# Designing a minibinder for a PhoU domain-containing protein

The target is a PhoU domain-containing protein from a Candidatus Bathyarchaeota archaeon.

Target sequence: MTEELRKVLSEIQTSLCSVTVSMRRCIDNGLETNIDNMDHLGQSLIVLADRFRNQLKELKHTVLTITLIEAGVSIRGRVSKMKRRGVLSEDIVFFDEVYSFIKLIEDSIASGEYYKELVKIYRGKLSEDLHTRI

Starting binder: SPGLSEREVRELLDFAEEEGGDALGDVVAEARDVVDDPDLSLDEKKFKVSSVLYGEAERLEAEAEENDSEDVMGYALLLYRIAWRIRKSAR

Co-folded model of the target and the binder:
Amino acid sequence: MTEELRKVLSEIQTSLCSVTVSMRRCIDNGLETNIDNMDHLGQSLIVLADRFRNQLKELKHTVLTITLIEAGVSIRGRVSKMKRRGVLSEDIVFFDEVYSFIKLIEDSIASGEYYKELVKIYRGKLSEDLHTRI
Amino acid sequence: SPGLSEREVRELLDFAEEEGGDALGDVVAEARDVVDDPDLSLDEKKFKVSSVLYGEAERLEAEAEENDSEDVMGYALLLYRIAWRIRKSAR
């Protein structure tokens, strides 16, 4: 892994730590009173991805840009749904899963190969589910 | 798992097209044809869309491994995650 890639991934890791700490707090302290904060966290991930988009493309690491934008859009989409219909217990499950996903990236990003683990996890989930739902 | 509406499924496909551009255009078009089928229930649409995306994700993963392409692997991961979210939301 190049020094340039290591530096970029370290900067992103620092920002992800701030997001995961805040997201955990929003979930634990109640989604209803933290709905705007959660929306801001979703926006933060999109802004983070956009800030590093060109550098990540040059370093052949577009996987991280796509991953961060997808997570941010997912957060904001669920916030929009909660604003329309109110907060349900299933929303807590959703945000716990998003938190775990972002936390996995944060904890493994220094390796530079975190994306291979993610692909394996999601391929496995789908493969297992497809075989059990025939 | 929380139910996605048909509109939310379309929004996920729109996102995939926006991020993937030409690389994902064909698979997104195929998935949209499924969503647009008036004879399918929402759960049938979800199952079929997730299968379409999963198949393309496998192909992209194999291509990325063969060519050592992290960008193509990124598209595979995007499709796997979207497929999982849609599949998980079905009954």
């Amino acid at each position: 892994m190049t020094e340039e890639l290591r530096k970029v991934l370290s900067e992103i890791q620092t920002s992800l730590c701030s997001v995961t700490v805040s997201m955990r707090r929003c979930i634990d302290n109640g989604l209803e009173t933290n709905i705007d904060n959660m929306d801001h966290l979703g926006q933060s991930l999109i802004v983070l991805a956009d800030r590093f988009r060109n550098q990540l493309k040059e370093l052949k690491h577009t996987v991280l840009t796509i991953t961060l934008i997808e997570a941010g859009v997912s957060i904001r989409g669920r916030v929009s749904k909660m604003k329309r219909r109110g907060v349900l217990s299933e929303d807590i499950v959703f945000f716990d899963e998003v938190y775990s996903f972002i936390k996995l990236i944060e904890d493994s990003i220094a390796s530079g190969e975190y994306y291979k683990e993610l692909v394996k996890i999601y391929r496995g989930k789908l493969s297992e589910d497809l075989h059990t739902r025939i | 798992s929380p139910g996605l509406s048909e509109r939310e499924v379309r929004e996920l496909l729109d996102f995939a097209e926006e991020e993937g551009g030409d690389a994902l255009g064909d698979v997104v078009a195929e998935a949209r044809d499924v969503v647009d089928d008036p004879d399918l229930s929402l759960d049938e649409k979800k199952f079929k869309v997730s299968s379409v995306l999963y198949g393309e994700a496998e192909r992209l993963e194999a291509e990325a491994e063969e060519n050592d392409s992290e960008d193509v692997m990124g598209y595979a991961l995007l499709l796997y995650r979207i497929a999982w979210r849609i599949r998980k939301s079905a009954r």

Every structure and outcome here comes from a computer model, not from an experiment.

## Binder helices 3 and 4

In the starting binder, the first parent, Y54 (helix 3) packs against target L126 and L130, and M73 (helix 4) against target Y115 and V119. What does Y54->V/M73->V do?

Prediction: The calculation strongly disfavors this mutant and finds no reliable pose. Two short valines probably cannot reach those hydrophobic surfaces. The parent stays, as it does whenever a mutant fails to improve on it.

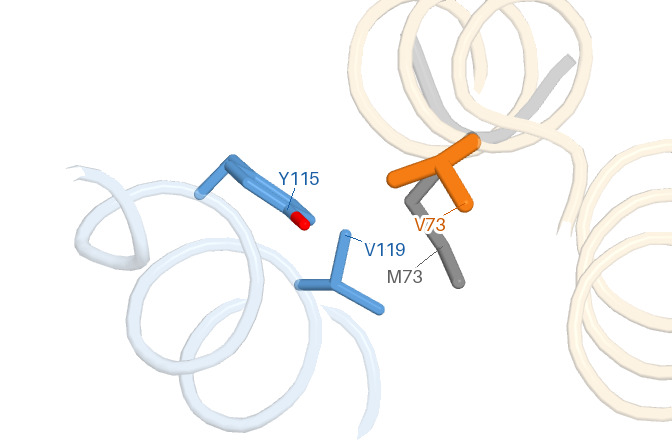
M73->V beside target Y115 and V119, with the old side chain gray, the new one orange and target residues blue. In every panel, a dashed line is a polar contact in that particular model; the text counts only contacts that most of the models share.

Binder E58 (helix 3) has no lasting target contact. R81 (helix 4) forms a salt bridge with target E70, packs against F101 and Y122, and hydrogen-bonds to Y122. How does E58->Q/R81->Q fare?

Prediction: It is predicted to bind better and becomes the parent. The pose shifts: Q81 packs against target V63 and Y122 and hydrogen-bonds to T67, while binder L77 and L78 reach V63. Q58 makes no lasting contact. A shorter, neutral residue at 81 may let the helix settle, although neither swap is tested alone.

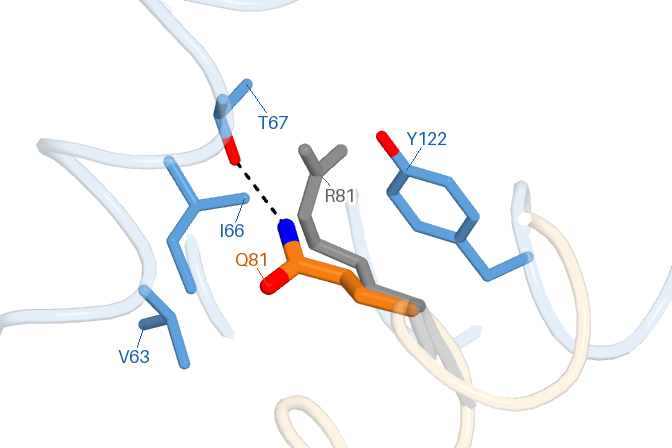
R81->Q with target V63, I66, T67 and Y122.

## Around target Y122 to R133

Binder F47 (helix 3) lies against target R133. R87 (helix 4), also near R133, touches target L126 and L130 and forms a salt bridge with D129. What follows from F47->R/R87->Y?

Prediction: Binding is predicted to weaken. Y87 hydrogen-bonds to the target D129 backbone but cannot replace the salt bridge, and R47 puts positive charge beside R133. Either could be costly.

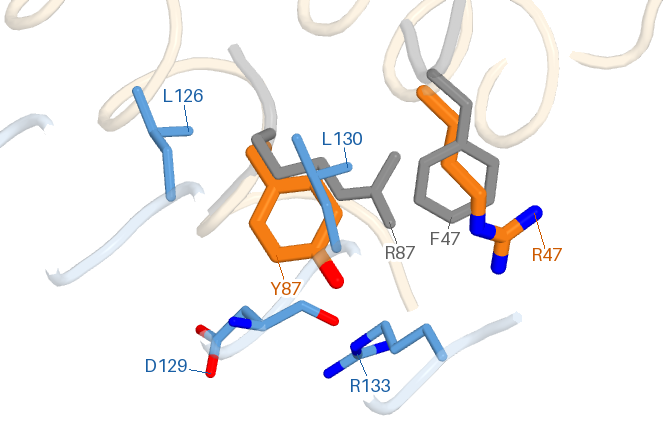
R87->Y and F47->R with target L126, D129, L130 and R133.

Binder Q81 contacts target V63, T67 and Y122, and F47 contacts R133. What about F47->R/Q81->W?

Prediction: This is a predicted loss. R47 finds no steady partner. W81 adds packing against target I66 but gives up the T67 hydrogen bond, and binder R87 loses its salt bridge, perhaps because the bulky ring nudges the helix.

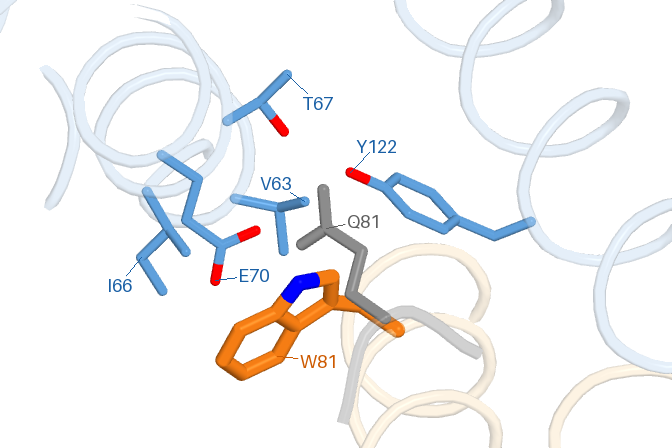
Q81->W with target V63, I66, T67 and Y122.

Binder D22 (helix 2) has no consistent target contact, while Y54 spans target L126 and L130. How does D22->E/Y54->H compare?

Prediction: The calculation disfavors it. E22 remains unengaged and H54 reaches only target L126. The smaller, more polar ring probably covers the leucine pair less well.

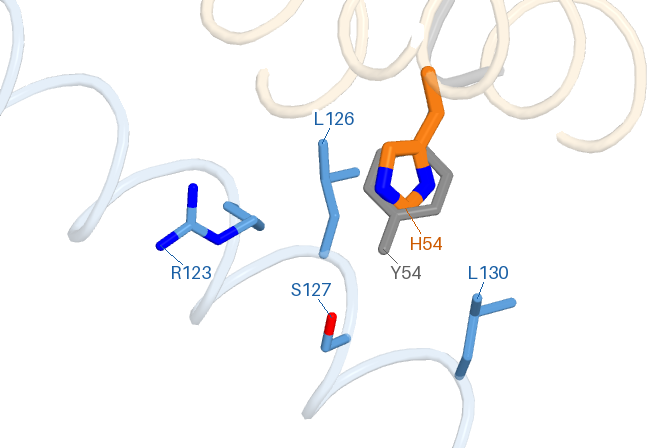
Y54->H with target L126 and L130.

## The patches at target Y115 and L126

Binder E19 (helix 1) forms a salt bridge with target K57 and a hydrogen bond with T62. L77 (helix 4) sits among target V63, Y115, L118, V119 and Y122. What is the effect of E19->Y/L77->T?

Prediction: The pair is predicted to be harmful. Y19 rests against target K60 and T62 without either polar bond. T77 hydrogen-bonds to the target Y115 backbone but loses Y122, and probably underfills this hydrophobic pocket.

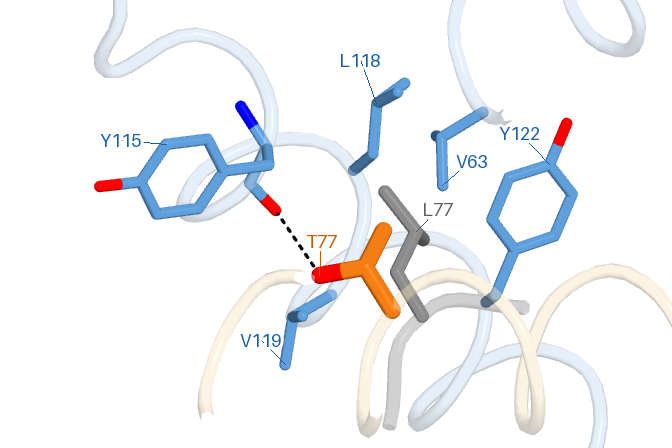
L77->T with target V63, Y115, L118, V119 and Y122.

Binder W84 (helix 4) covers target Y122, K125, L126 and D129, and the terminal R91 lies near the like-charged target R133. Where does W84->I/R91->L lead?

Prediction: It brings a large predicted loss. I84 keeps only target Y122 and L126, and L91 has no stable contact. Losing the broad indole surface likely outweighs any relief from charge repulsion.

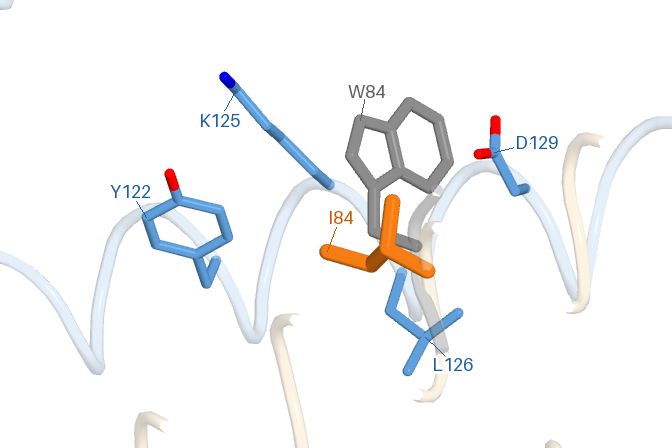
W84->I with target Y122, K125, L126 and D129.

With binder L77 in the pocket between target V63 and Y122, and R91 near target R133, how does L77->W/R91->H do?

Prediction: It is predicted to bind much worse. W77 gains target Y114 but loses V119, and H91 makes a backbone hydrogen bond with R133. Tryptophan may be the wrong shape for the pocket.

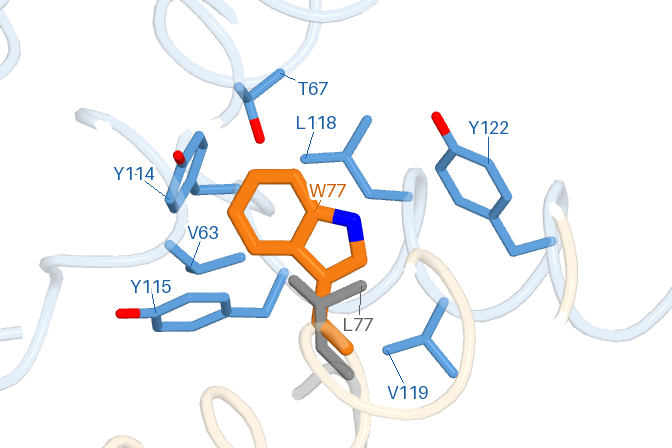
L77->W with target V63, Y114, Y115, L118, V119 and Y122.

On binder helix 4, Y80 lies across target V119, R123 and L126, and A83 touches L126. What happens with Y80->Q/A83->Y?

Prediction: The predicted loss is severe, and no dependable pose emerges. Removing the ring at 80 may strip away packing, while adding one at 83 may crowd target L126.

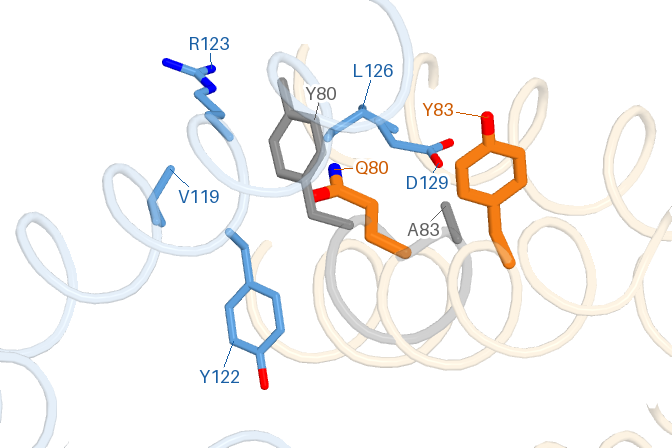
Y80->Q and A83->Y with target V119, R123 and L126.

Binder Y54 contacts target L126 and L130, while binder E70 (helix 4) only grazes target H61 and Y115. What does Y54->N/E70->Q change?

Prediction: The mutant is disfavored by the calculation. Q70 packs against target Y115, but N54, like histidine, misses L130. Reach at 54 again appears to matter.

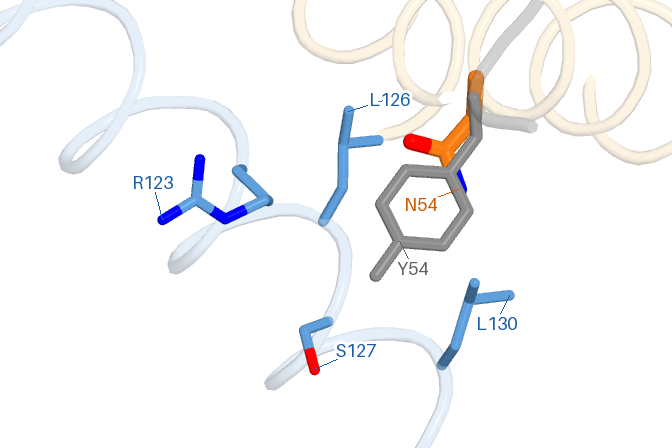
Y54->N with target L126 and L130.

Binder Y54 rests on the target's L126/L130 pair, and L77 in the pocket beside Y115. What comes of Y54->Q/L77->A?

Prediction: Weaker binding is predicted. Q54 holds only target L126, A77 only V63, and binder R87 loses its salt bridge. Both swaps remove hydrophobic surface, a likely cause.

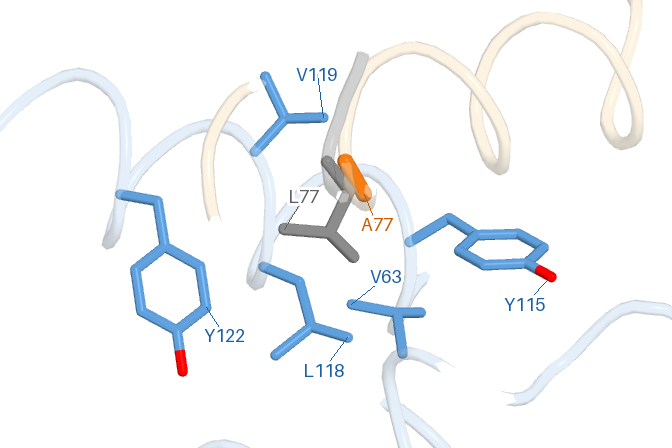
L77->A with target V63, Y115, L118, V119 and Y122.

## The edges and middle of the interface

Binder E70 brushes target H61 and Y115, and A90, in the terminal loop, brushes R133. How does E70->D/A90->F turn out?

Prediction: It is predicted to be harmless but no better, so the parent stays. D70 skims target Y115 and F90 packs against R133. These edge positions may be tolerant, or the effects may cancel.

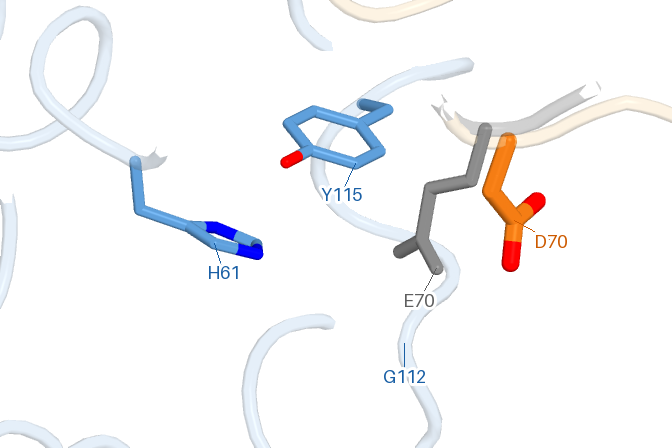
E70->D with target H61 and Y115.

Binder E61 (helix 3) touches target V119 and forms a salt bridge with R123, while W84 covers Y122, K125, L126 and D129. What does E61->K/W84->K do?

Prediction: The calculation heavily disfavors it and cannot place the binder with confidence. The lysines would plausibly repel target R123 and K125, and the indole packing is gone.

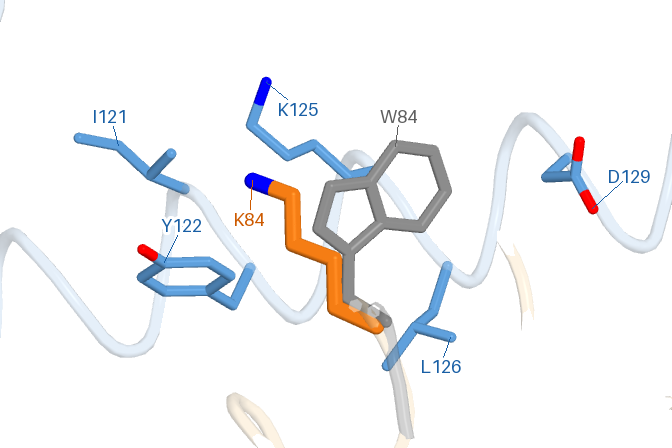
W84->K with target Y122, K125, L126 and D129.

Binder E61 pairs with target R123, and L77 occupies the pocket lined by L118. What about E61->V/L77->A?

Prediction: This mutant is predicted to weaken binding greatly. V61 keeps target V119 but has no salt bridge, and A77 touches only V63. The loss exceeds that of Y54->Q/L77->A, which suggests the charge pair matters.

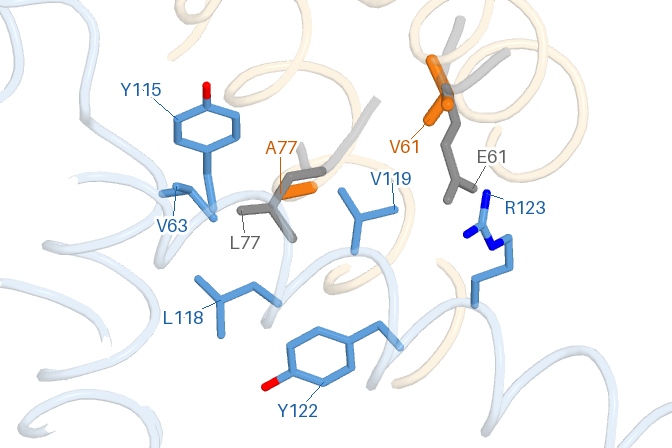
L77->A and E61->V with target V63, V119, Y122 and R123.

Binder Y80 contacts target V119, R123 and L126, with A83 also on L126. How does Y80->L/A83->I fare?

Prediction: A large loss is predicted. L80 trades target R123 for Y122, I83 still touches L126, and binder R87 leaves L126. These modest changes do not fully explain the drop, though crowding at 83 would fit both mutants tried there.

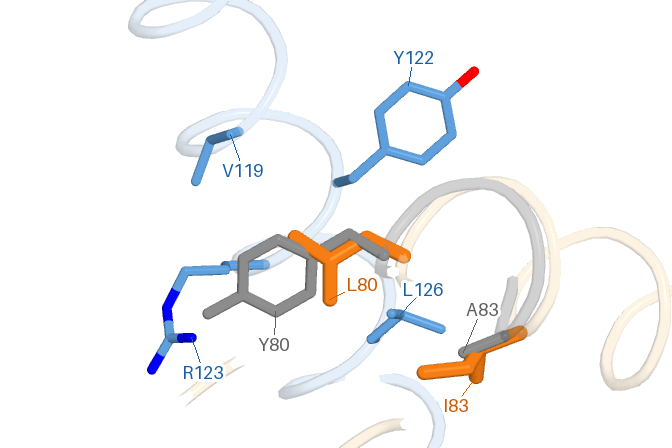
Y80->L and A83->I with target V119, Y122, R123 and L126.

Binder G74 (helix 4) scarcely meets target V63 and Y115, and A90 scarcely meets R133. What results from G74->L/A90->V?

Prediction: This is a large predicted gain, and the mutant becomes the parent. L74 packs against target H61 and Y115, V90 packs against R133 with a backbone hydrogen bond, and binder E70 now hydrogen-bonds to H61. Leucine probably fills a gap and steadies the helix, but the two swaps share the credit.

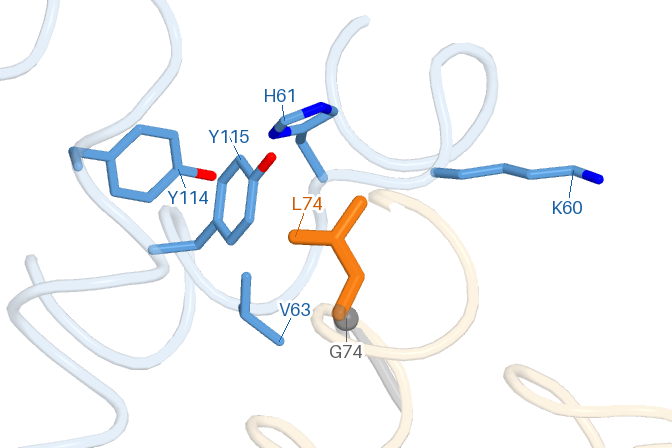
G74->L with target H61, V63 and Y115.

## What this target wants

The best design carries E58->Q/G74->L/R81->Q/A90->V and is predicted to bind far better than the starting binder.

Final binder: SPGLSEREVRELLDFAEEEGGDALGDVVAEARDVVDDPDLSLDEKKFKVSSVLYGEAQRLEAEAEENDSEDVMLYALLLYQIAWRIRKSVR

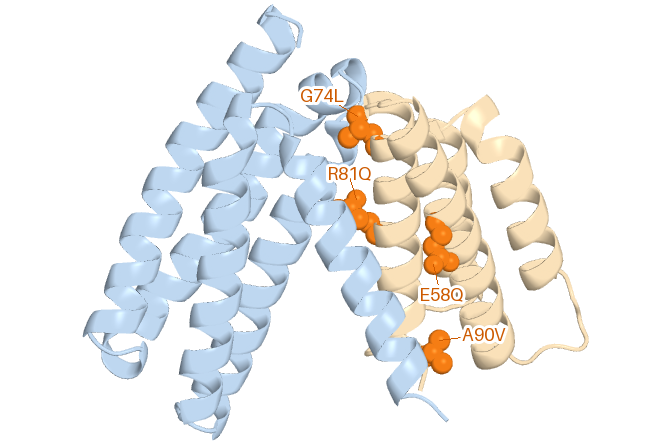
The final complex, with the target pale blue, the binder pale orange and the changed side chains as orange spheres.

Because swaps came in pairs, lessons about single positions are inferences. The predictions favor a hydrophobic stripe on binder helix 4: M73, L74 and L77 around target Y115, then aromatic Y80 and W84 around Y122 and L126, with a small A83 beside them. On helix 3, Y54 is long enough to cover target L126 and L130.

The favored polar partners are binder E61 for target R123, R87 for D129, E19 for K57, and neutral Q81 for T67. At the edge, binder V90 packs against target R133.

The predictions argue against shrinking Y54, Y80 or W84, making L77 either smaller or much larger, adding bulk at 81 or 83, and placing positive charge at binder positions 47, 61 or 84, near the target's basic residues.